Researcher: The target is a phage tail tube protein from Xanthomonadaceae.

Target sequence: MANPLKRMGKATIKVGDVTVESMPGATLSPGGIARTTVNGANKVLGFTETPAPSHLEFSVAVKRGFQPSSLHTDNASIVFTTDTGQVYTISNAWSLNAPNMDSGAGTAAYVFEGPEATEVVG

Starting minibinder: DKKIFKKLYKAYSKIYKKFKKLLKKADKEDKKVIEETLKYIKQDMNVIDLKIKNGGNPPKSMIEYYKENLKIFEKSLKLLEKVISQ

Structure prediction before any mutation:
């Protein structure tokens, strides 16, 4: 019997050579450059740009033998795959914080940032 | 390394102040643009500061990302100075 709640909201996350399945609720903001038009009296004079990094938050269950520090790394290639099949990559990501351990939930939380994430189309 | 990030933070602080100064001269629409830009500059400064305080060496990719962002903010400042200051 197929599980009707089969991994709702879970994501597969590869950080370097380590692949984990996240708890539900992982989020990815792809980042990129926002542009805002700057006008003169009667014409567009240009636009300003505001860059935002990619931002990835996820938690994993901490099981016997899992080392939370194994995902706390810099200069990592990340592949974020949603449970509905969308794939994003972040080249050269960095850990923003040390893992945040939650003993009550039995999880470790991670935050990565990097250059704009790229959707893998295909 | 840490020295590069400390210099980068100082450069960010300088451009932040220049945008704040420009904000006082801007009309209502330009104030909105400057305020949004200041938010992003401050977010970058907070991340850089956090990395400095945590004592680790920033990875090269992180350094290059924030250096490139600074260039983007400098370009935006030049445009806004031209628009506002004539």
């Amino acid at each position: 019997m197929a599980n009707p709640l089969k991994r709702m909201g879970k994501a597969t996350i590869k950080v370097g050579d380590v692949t984990v399945e996240s708890m539900p609720g992982a989020t990815l903001s792809p980042g990129g450059i926002a542009r805002t038009t700057v006008n003169g009296a009667n014409k567009v004079l240009g636009f300003t740009e505001t860059p935002a990094p990619s931002h990835l938050e996820f938690s994993v269950a901490v099981k016997r033998g899992f080392q939370p520090s194994s995902l706390h790394t810099d200069n990592a290639s990340i592949v974020f795959t949603t449970d509905t099949g969308q794939v994003y990559t972040i080249s050269n990501a960095w850990s923003l914080n040390a893992p945040n351990m939650d003993s009550g939930a039995g999880t470790a939380a991670y935050v990565f940032e990097g250059p704009e994430a790229t959707e893998v189309v295909g | 390394d840490k020295k590069i990030f400390k210099k980068l933070y100082k450069a960010y602080s300088k451009i932040y102040k220049k945008f704040k100064k420009l904000l006082k001269k801007a009309d209502k629409e330009d104030k909105k643009v400057i305020e949004e830009t200041l938010k992003y500059i401050k977010q970058d400064m907070n991340v850089i500061d956090l990395k400095i305080k945590n004592g680790g060496n920033p990875p090269k990719s992180m350094i290059e990302y924030y250096k490139e962002n600074l260039k983007i903010f400098e370009k935006s400042l030049k445009l806004l100075e031209k628009v506002i200051s004539q």

Modeller: All structures and outcomes here are computed predictions, with no experiment to confirm them.

Researcher: What does F73M/S76H do?

Modeller: It makes a far poorer predicted binder. In the starting binder's third helix, Phe73 rests on the target's Pro51, while Ser76 touches Thr48 and hydrogen-bonds to the Glu49 backbone. The candidate has no reliable pose. Histidine may be too bulky so near that strand, but either replacement could be responsible.

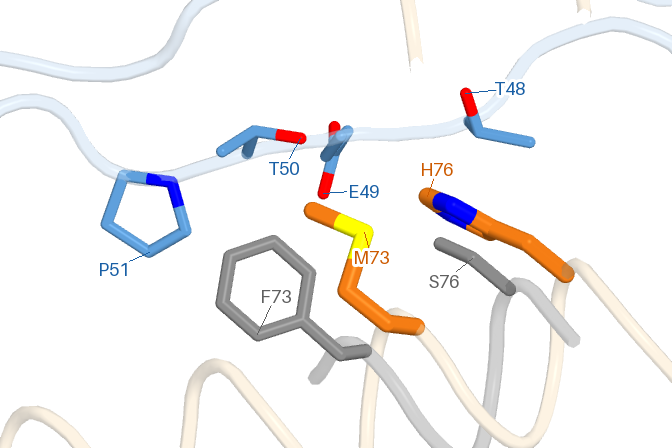
S76H and F73M beside target Thr48, Glu49, Thr50 and Pro51, with old side chains gray, new ones orange and target residues blue. Each close-up shows one of several predicted models, with close polar atoms joined by dashes; the text counts only contacts that most of the models share.

Researcher: How about V47F/P59Q?

Modeller: This too is a much poorer predicted binder. Val47, in the second helix, grazes the target's Leu96 and Glu113, and the loop's Pro59 lies against its Asp74. With the replacements, the placement is too uncertain to show what changes.

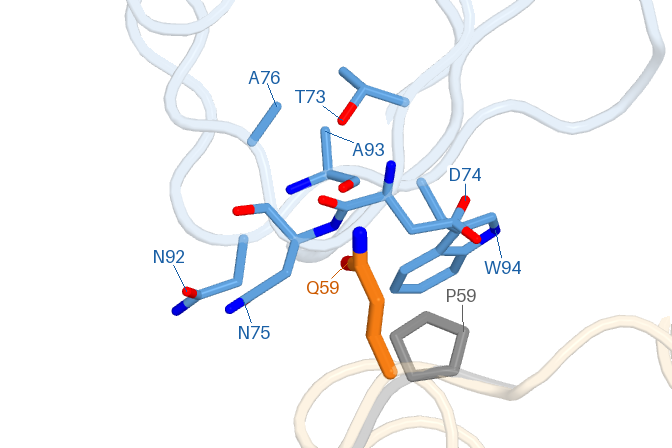
P59Q, laid onto the earlier pose, near target Asp74, Asn75 and Trp94.

Researcher: And V33M/L50D, both in the second helix?

Modeller: It is about as good a predicted binder as the start. Val33 touches the target's Thr48, and the longer methionine also reaches Thr36 and Val38. Aspartate gives up Leu50's faint contact with target Leu96 and Asn97. Gains and losses may cancel, and the incumbent stays.

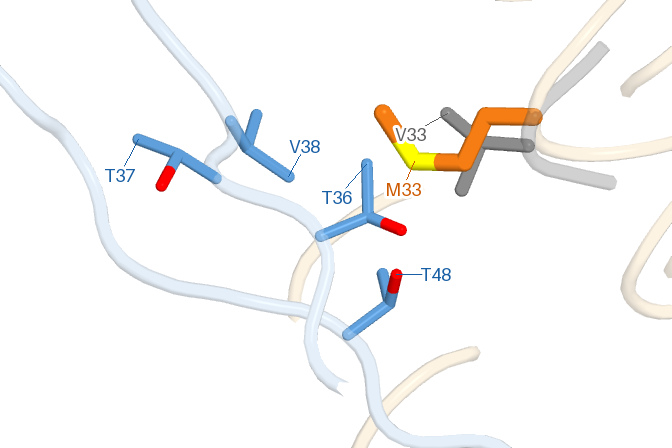
V33M with target Thr36, Val38 and Thr48.

Researcher: What happens with D30E/Y65F?

Modeller: The result is a poorer predicted binder, with no dependable pose. The binder's Asp30 only brushes target Val38, whereas Tyr65 sits among target Pro53, Trp94 and Pro115. Phenylalanine keeps the ring, so the hydroxyl may matter, though D30E could also contribute.

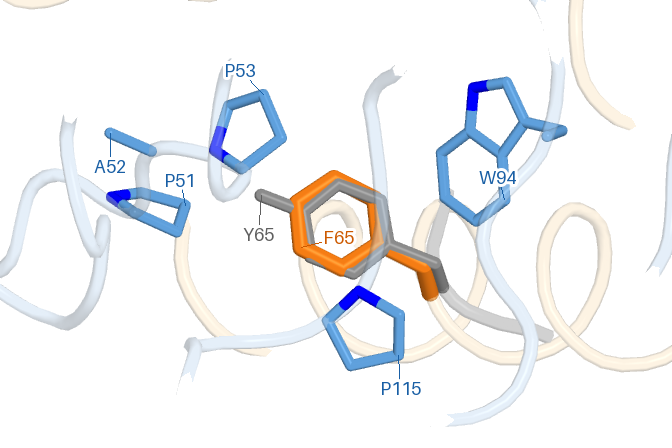
Y65F beside target Pro53, Trp94 and Pro115.

Researcher: How does P59R/L79F fare?

Modeller: As a predicted binder it is level with the incumbent, which remains. Arg59 meets the target's Asn75 instead of Asp74. Leu79 covers target Val38, Gly46 and Phe47, and phenylalanine adds Leu45 and Thr48. However, the binder's Leu80 and Val83 lose Val38, so the ring may simply redistribute the packing.

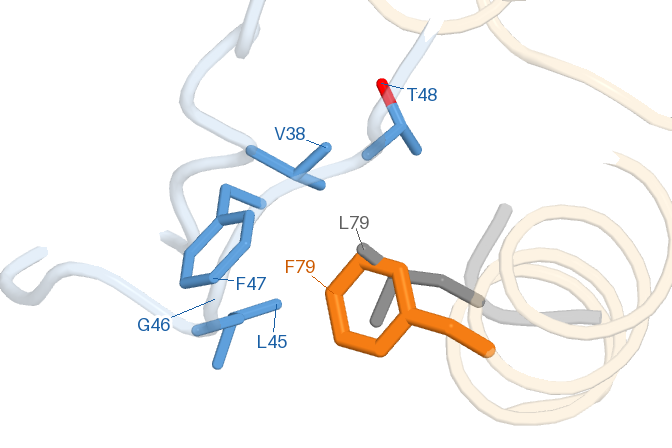
L79F against target Val38, Leu45, Gly46, Phe47 and Thr48.

Researcher: What about S61T/V83T, at opposite ends of the third helix?

Modeller: Predicted binding is essentially unchanged, and neither is kept. Thr61 still touches the target's Asn92 but lacks Ser61's hydrogen bond to its backbone, suggesting that bond is dispensable. Thr83, shaped much like valine, retains target Val38 and Leu45.

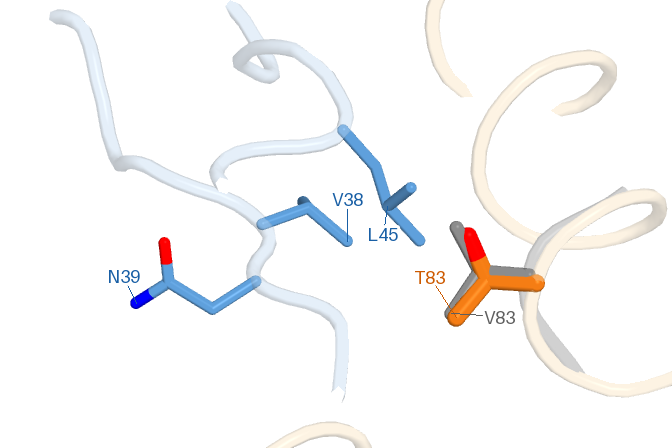
V83T near target Val38, Asn39 and Leu45.

Researcher: And N57R/S61P?

Modeller: That is a better predicted binder, and it becomes the incumbent. Neither Asn57 nor Arg57, in the binder's loop, steadily touches the target. Pro61 trades serine's hydrogen bond with target Asn92 for contact with Asn75 and Trp94, and the binder's Pro59 also gains Trp94. Proline often suits the start of a helix and may steady this corner, though the credit belongs to the pair.

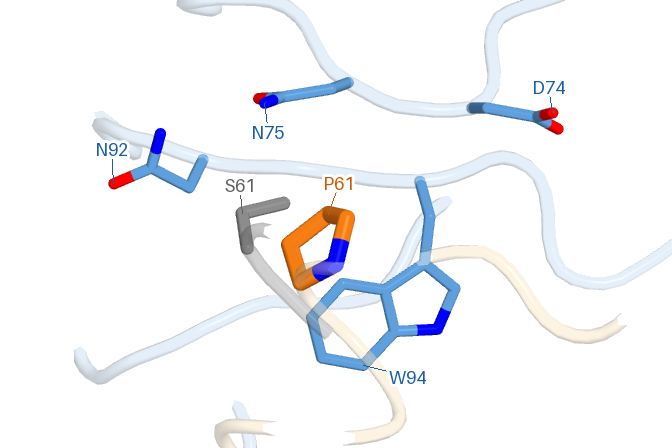
S61P with target Asp74, Asn75, Asn92 and Trp94.

Researcher: What does T37N/P59V do on that background?

Modeller: It gives a better predicted binder again, and both are carried forward. Thr37, in the second helix, hardly reaches the target's Thr50, while asparagine's amide hydrogen-bonds to it. Val59 keeps target Asp74 and swaps Trp94 for Asn75. The binder's Val47 settles onto target Leu96, although Pro61 loses its recent contacts. The hydrogen bond is a plausible contributor.

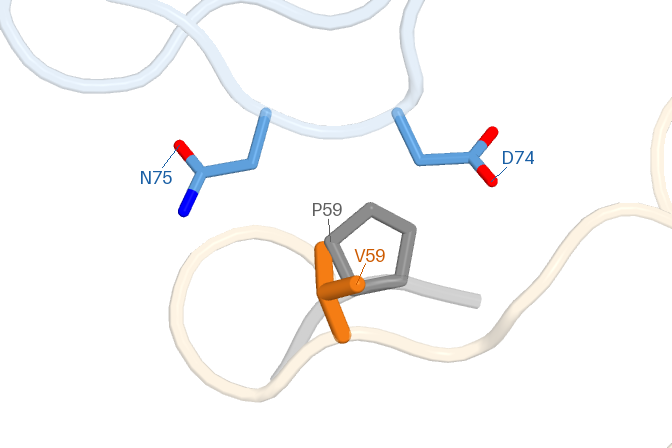
P59V beside target Asp74 and Asn75, with the old binder laid onto the new pose.

Researcher: How about V33T/F73G?

Modeller: This candidate is a far poorer predicted binder. Thr33 keeps the target's Thr48 and adds Thr36, but glycine leaves target Pro51 without Phe73's ring, and the binder's Asn37 loses its hydrogen bond. Glycine probably both opens a gap and loosens the helix.

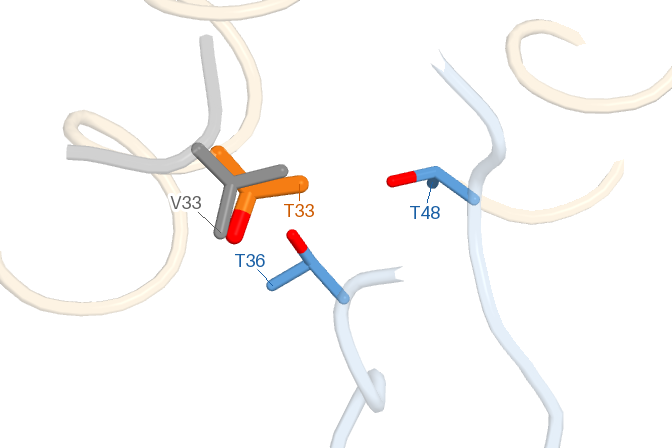
V33T with target Thr36 and Thr48.

Researcher: And V33T/Y66V?

Modeller: Also a much poorer predicted binder. Here Thr33 only skims the target's Thr36 and Thr48. Tyr66 touches target Trp94 in the incumbent, and the shorter valine does not. The binder's Lys51 also loses a hydrogen bond to the target's Ser95 backbone. V33T is suspect in both candidates, but it never appears alone.

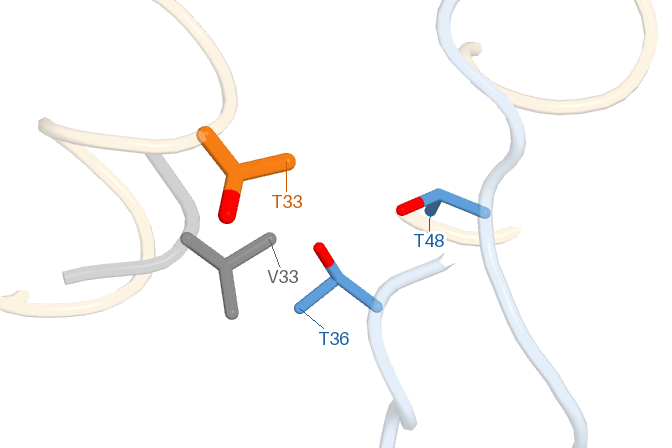
V33T near target Thr36 and Thr48.

Researcher: What comes of N37Q/I72M?

Modeller: A poorer predicted binder. Gln37 preserves the hydrogen bond to the target's Thr50 and adds one to the Glu49 backbone. Met72 keeps Ile72's contacts with target Glu49 and Pro51 and reaches Ile33. These gains don't explain the decline, though longer, more flexible side chains may cost more to hold in place.

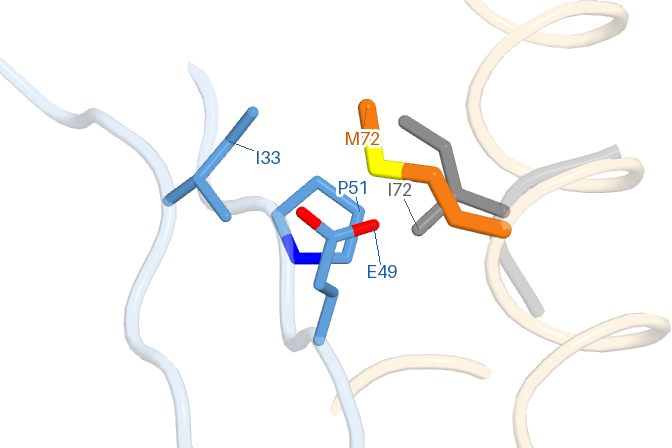
I72M against target Ile33, Glu49 and Pro51.

Researcher: What about V47I/I72Y?

Modeller: It is a far poorer predicted binder. Ile47 touches the target's Leu96 as valine does. Tyr72 adds target Ile33 to Glu49 and Pro51, and the binder's Lys75 gains a salt bridge to Glu49. Yet the binder's Asn37 and Val83 lose packing against target Thr50 and Leu45, respectively. The ring may shift how the helices sit.

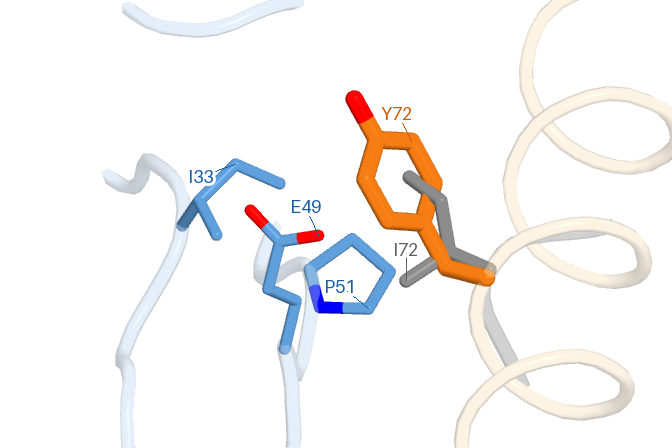
I72Y beside target Ile33, Glu49 and Pro51.

Researcher: And N37F/F73W?

Modeller: The pair makes a poorer predicted binder. Phe37 spreads over the target's Thr48, Glu49 and Thr50 but cannot make asparagine's hydrogen bond. Trp73 keeps target Pro51 and bonds to Thr50 itself, while the binder's Val33 loses target Thr48. So much bulk may crowd the strand.

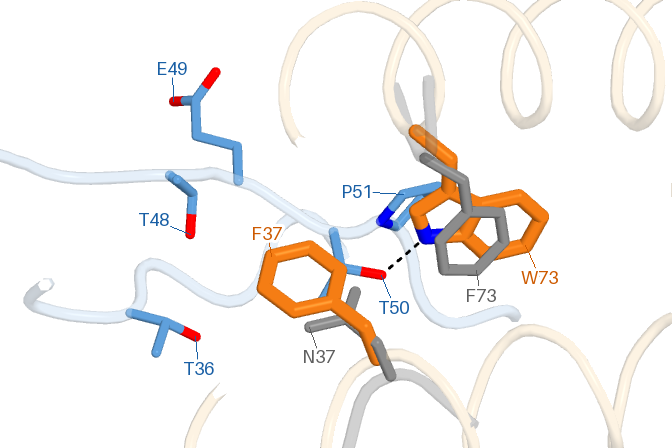
N37F and F73W around target Thr48, Glu49, Thr50 and Pro51.

Researcher: How does N37T/D44W compare?

Modeller: It is a much poorer predicted binder, and its pose is unreliable. Position 37 reverts to the threonine that previously made no hydrogen bond to the target's Thr50. The binder's Asp44 only grazes target Pro53, and tryptophan may not fit there.

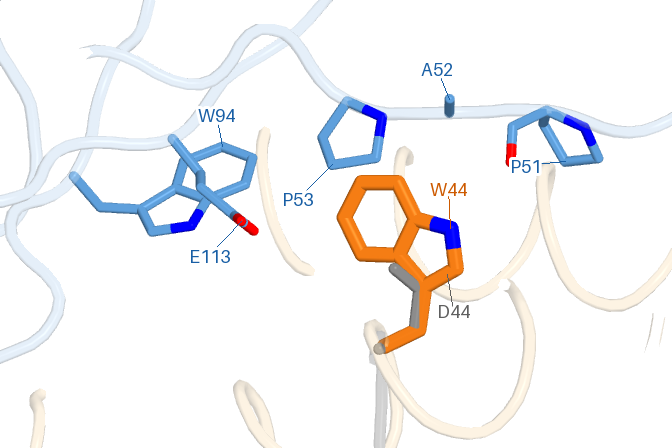
D44W, laid onto the earlier pose, near target Pro53, Trp94 and Glu113.

Researcher: What about K67Q/N69A, in the third helix?

Modeller: This is a better predicted binder and takes over as incumbent. Position 67 has no lasting target contact as lysine or glutamine. Ala69 touches the target's Pro51, as Asn69 does. The binder's Ile72 gains target Ile33, while Tyr65 and Tyr66 lose target Pro115 and Trp94, respectively. Alanine favors helices and avoids placing an amide against a nonpolar ring, which may help, but its effect isn't isolated.

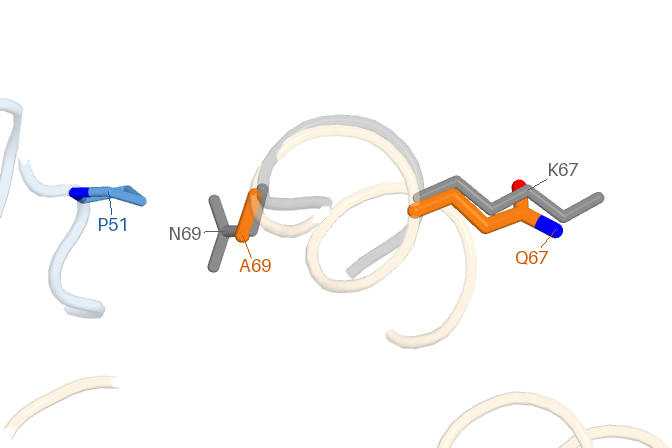
N69A and K67Q, shown with target Pro51.

Researcher: And Y65I/L79V?

Modeller: That leaves a far poorer predicted binder, with no trustworthy placement. In the incumbent, Tyr65 lies against the target's Pro53 and Trp94, and Leu79 spans its Val38 and Gly46 through Thr48. Smaller, beta-branched side chains probably underfill these sites and suit the helix less well.

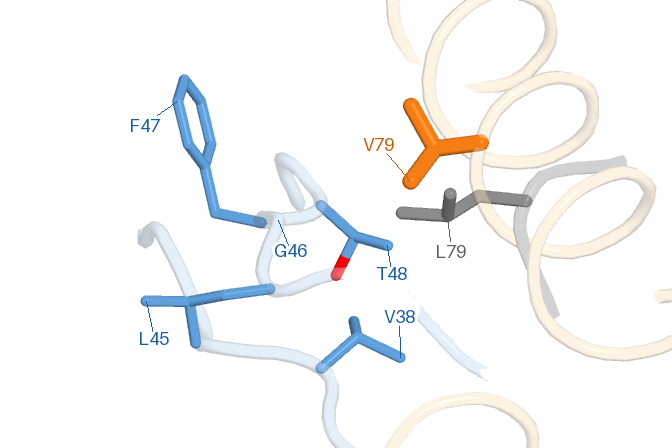
L79V beside target Val38, Gly46, Phe47 and Thr48.

Researcher: What does M62Y/F73H do?

Modeller: It yields a much poorer predicted binder. Tyr62 touches the target's Trp94, as methionine does. His73 keeps target Pro51 and adds Thr50, but the binder's Asn37 switches its hydrogen bond from Thr50 to Thr48, and Ile72 loses target Ile33. A more polar ring at 73 may disturb this patch.

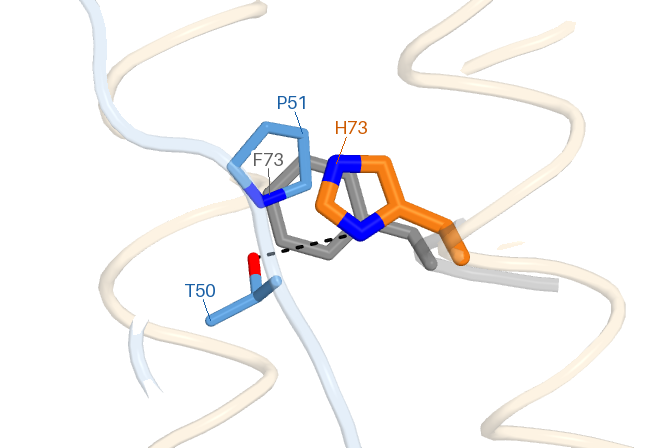
F73H with target Thr50 and Pro51.

Researcher: How about E36I/I72F?

Modeller: The candidate is a far poorer predicted binder. Position 36 stays peripheral, brushing the target's Thr50 as glutamate and Thr36 as isoleucine. Phe72 touches the same target residues as Ile72: Ile33, Glu49 and Pro51. The binder's Asn37 loses packing against Thr50, as it does with I72Y, hinting that a ring at 72 unsettles the fit.

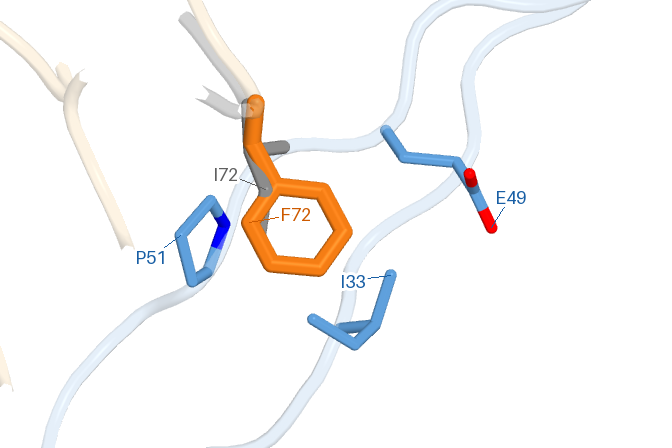
I72F against target Ile33, Glu49 and Pro51.

Researcher: Which design is best overall?

Modeller: The incumbent carrying T37N/N57R/P59V/S61P/K67Q/N69A. It is a far better predicted binder than the start, with a confidently modelled interface.

Final sequence: DKKIFKKLYKAYSKIYKKFKKLLKKADKEDKKVIEENLKYIKQDMNVIDLKIKNGGRPVKPMIEYYQEALKIFEKSLKLLEKVISQ

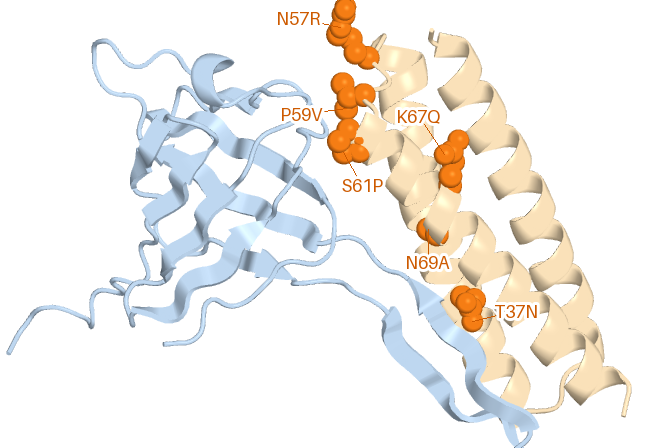
The final complex, with the target pale blue, the binder pale orange and side chains that differ from the start as orange spheres.

Researcher: What does this target want from a binder?

Modeller: The predictions favor helices fitted closely along its strand from Gly46 to Pro51, though paired replacements make each preference tentative. Around target Pro51, they favor small Ala69, aliphatic Ile72 and aromatic Phe73. Compact, polar Asn37 and Ser76 supply hydrogen bonds to target Thr50 and the Glu49 backbone. Nonpolar Val33, Leu79, Leu80 and Val83 cover the area around target Val38 and Thr48, with methionine at 33, phenylalanine at 79 and threonine at 83 apparently tolerated.

Toward the other end, they favor Tyr65 and Met62 against target Trp94, Val47 against Leu96, and Lys51 bonded to the Ser95 backbone. The binder's Val59 and Pro61 sit beside target Asp74 and Asn92.

They argue against larger side chains at binder positions 37, 72 and 76, threonine at 33, and replacing Tyr65 or Phe73. Extra contacts alone do not make a better predicted binder here, and the fit of the helices appears to matter more.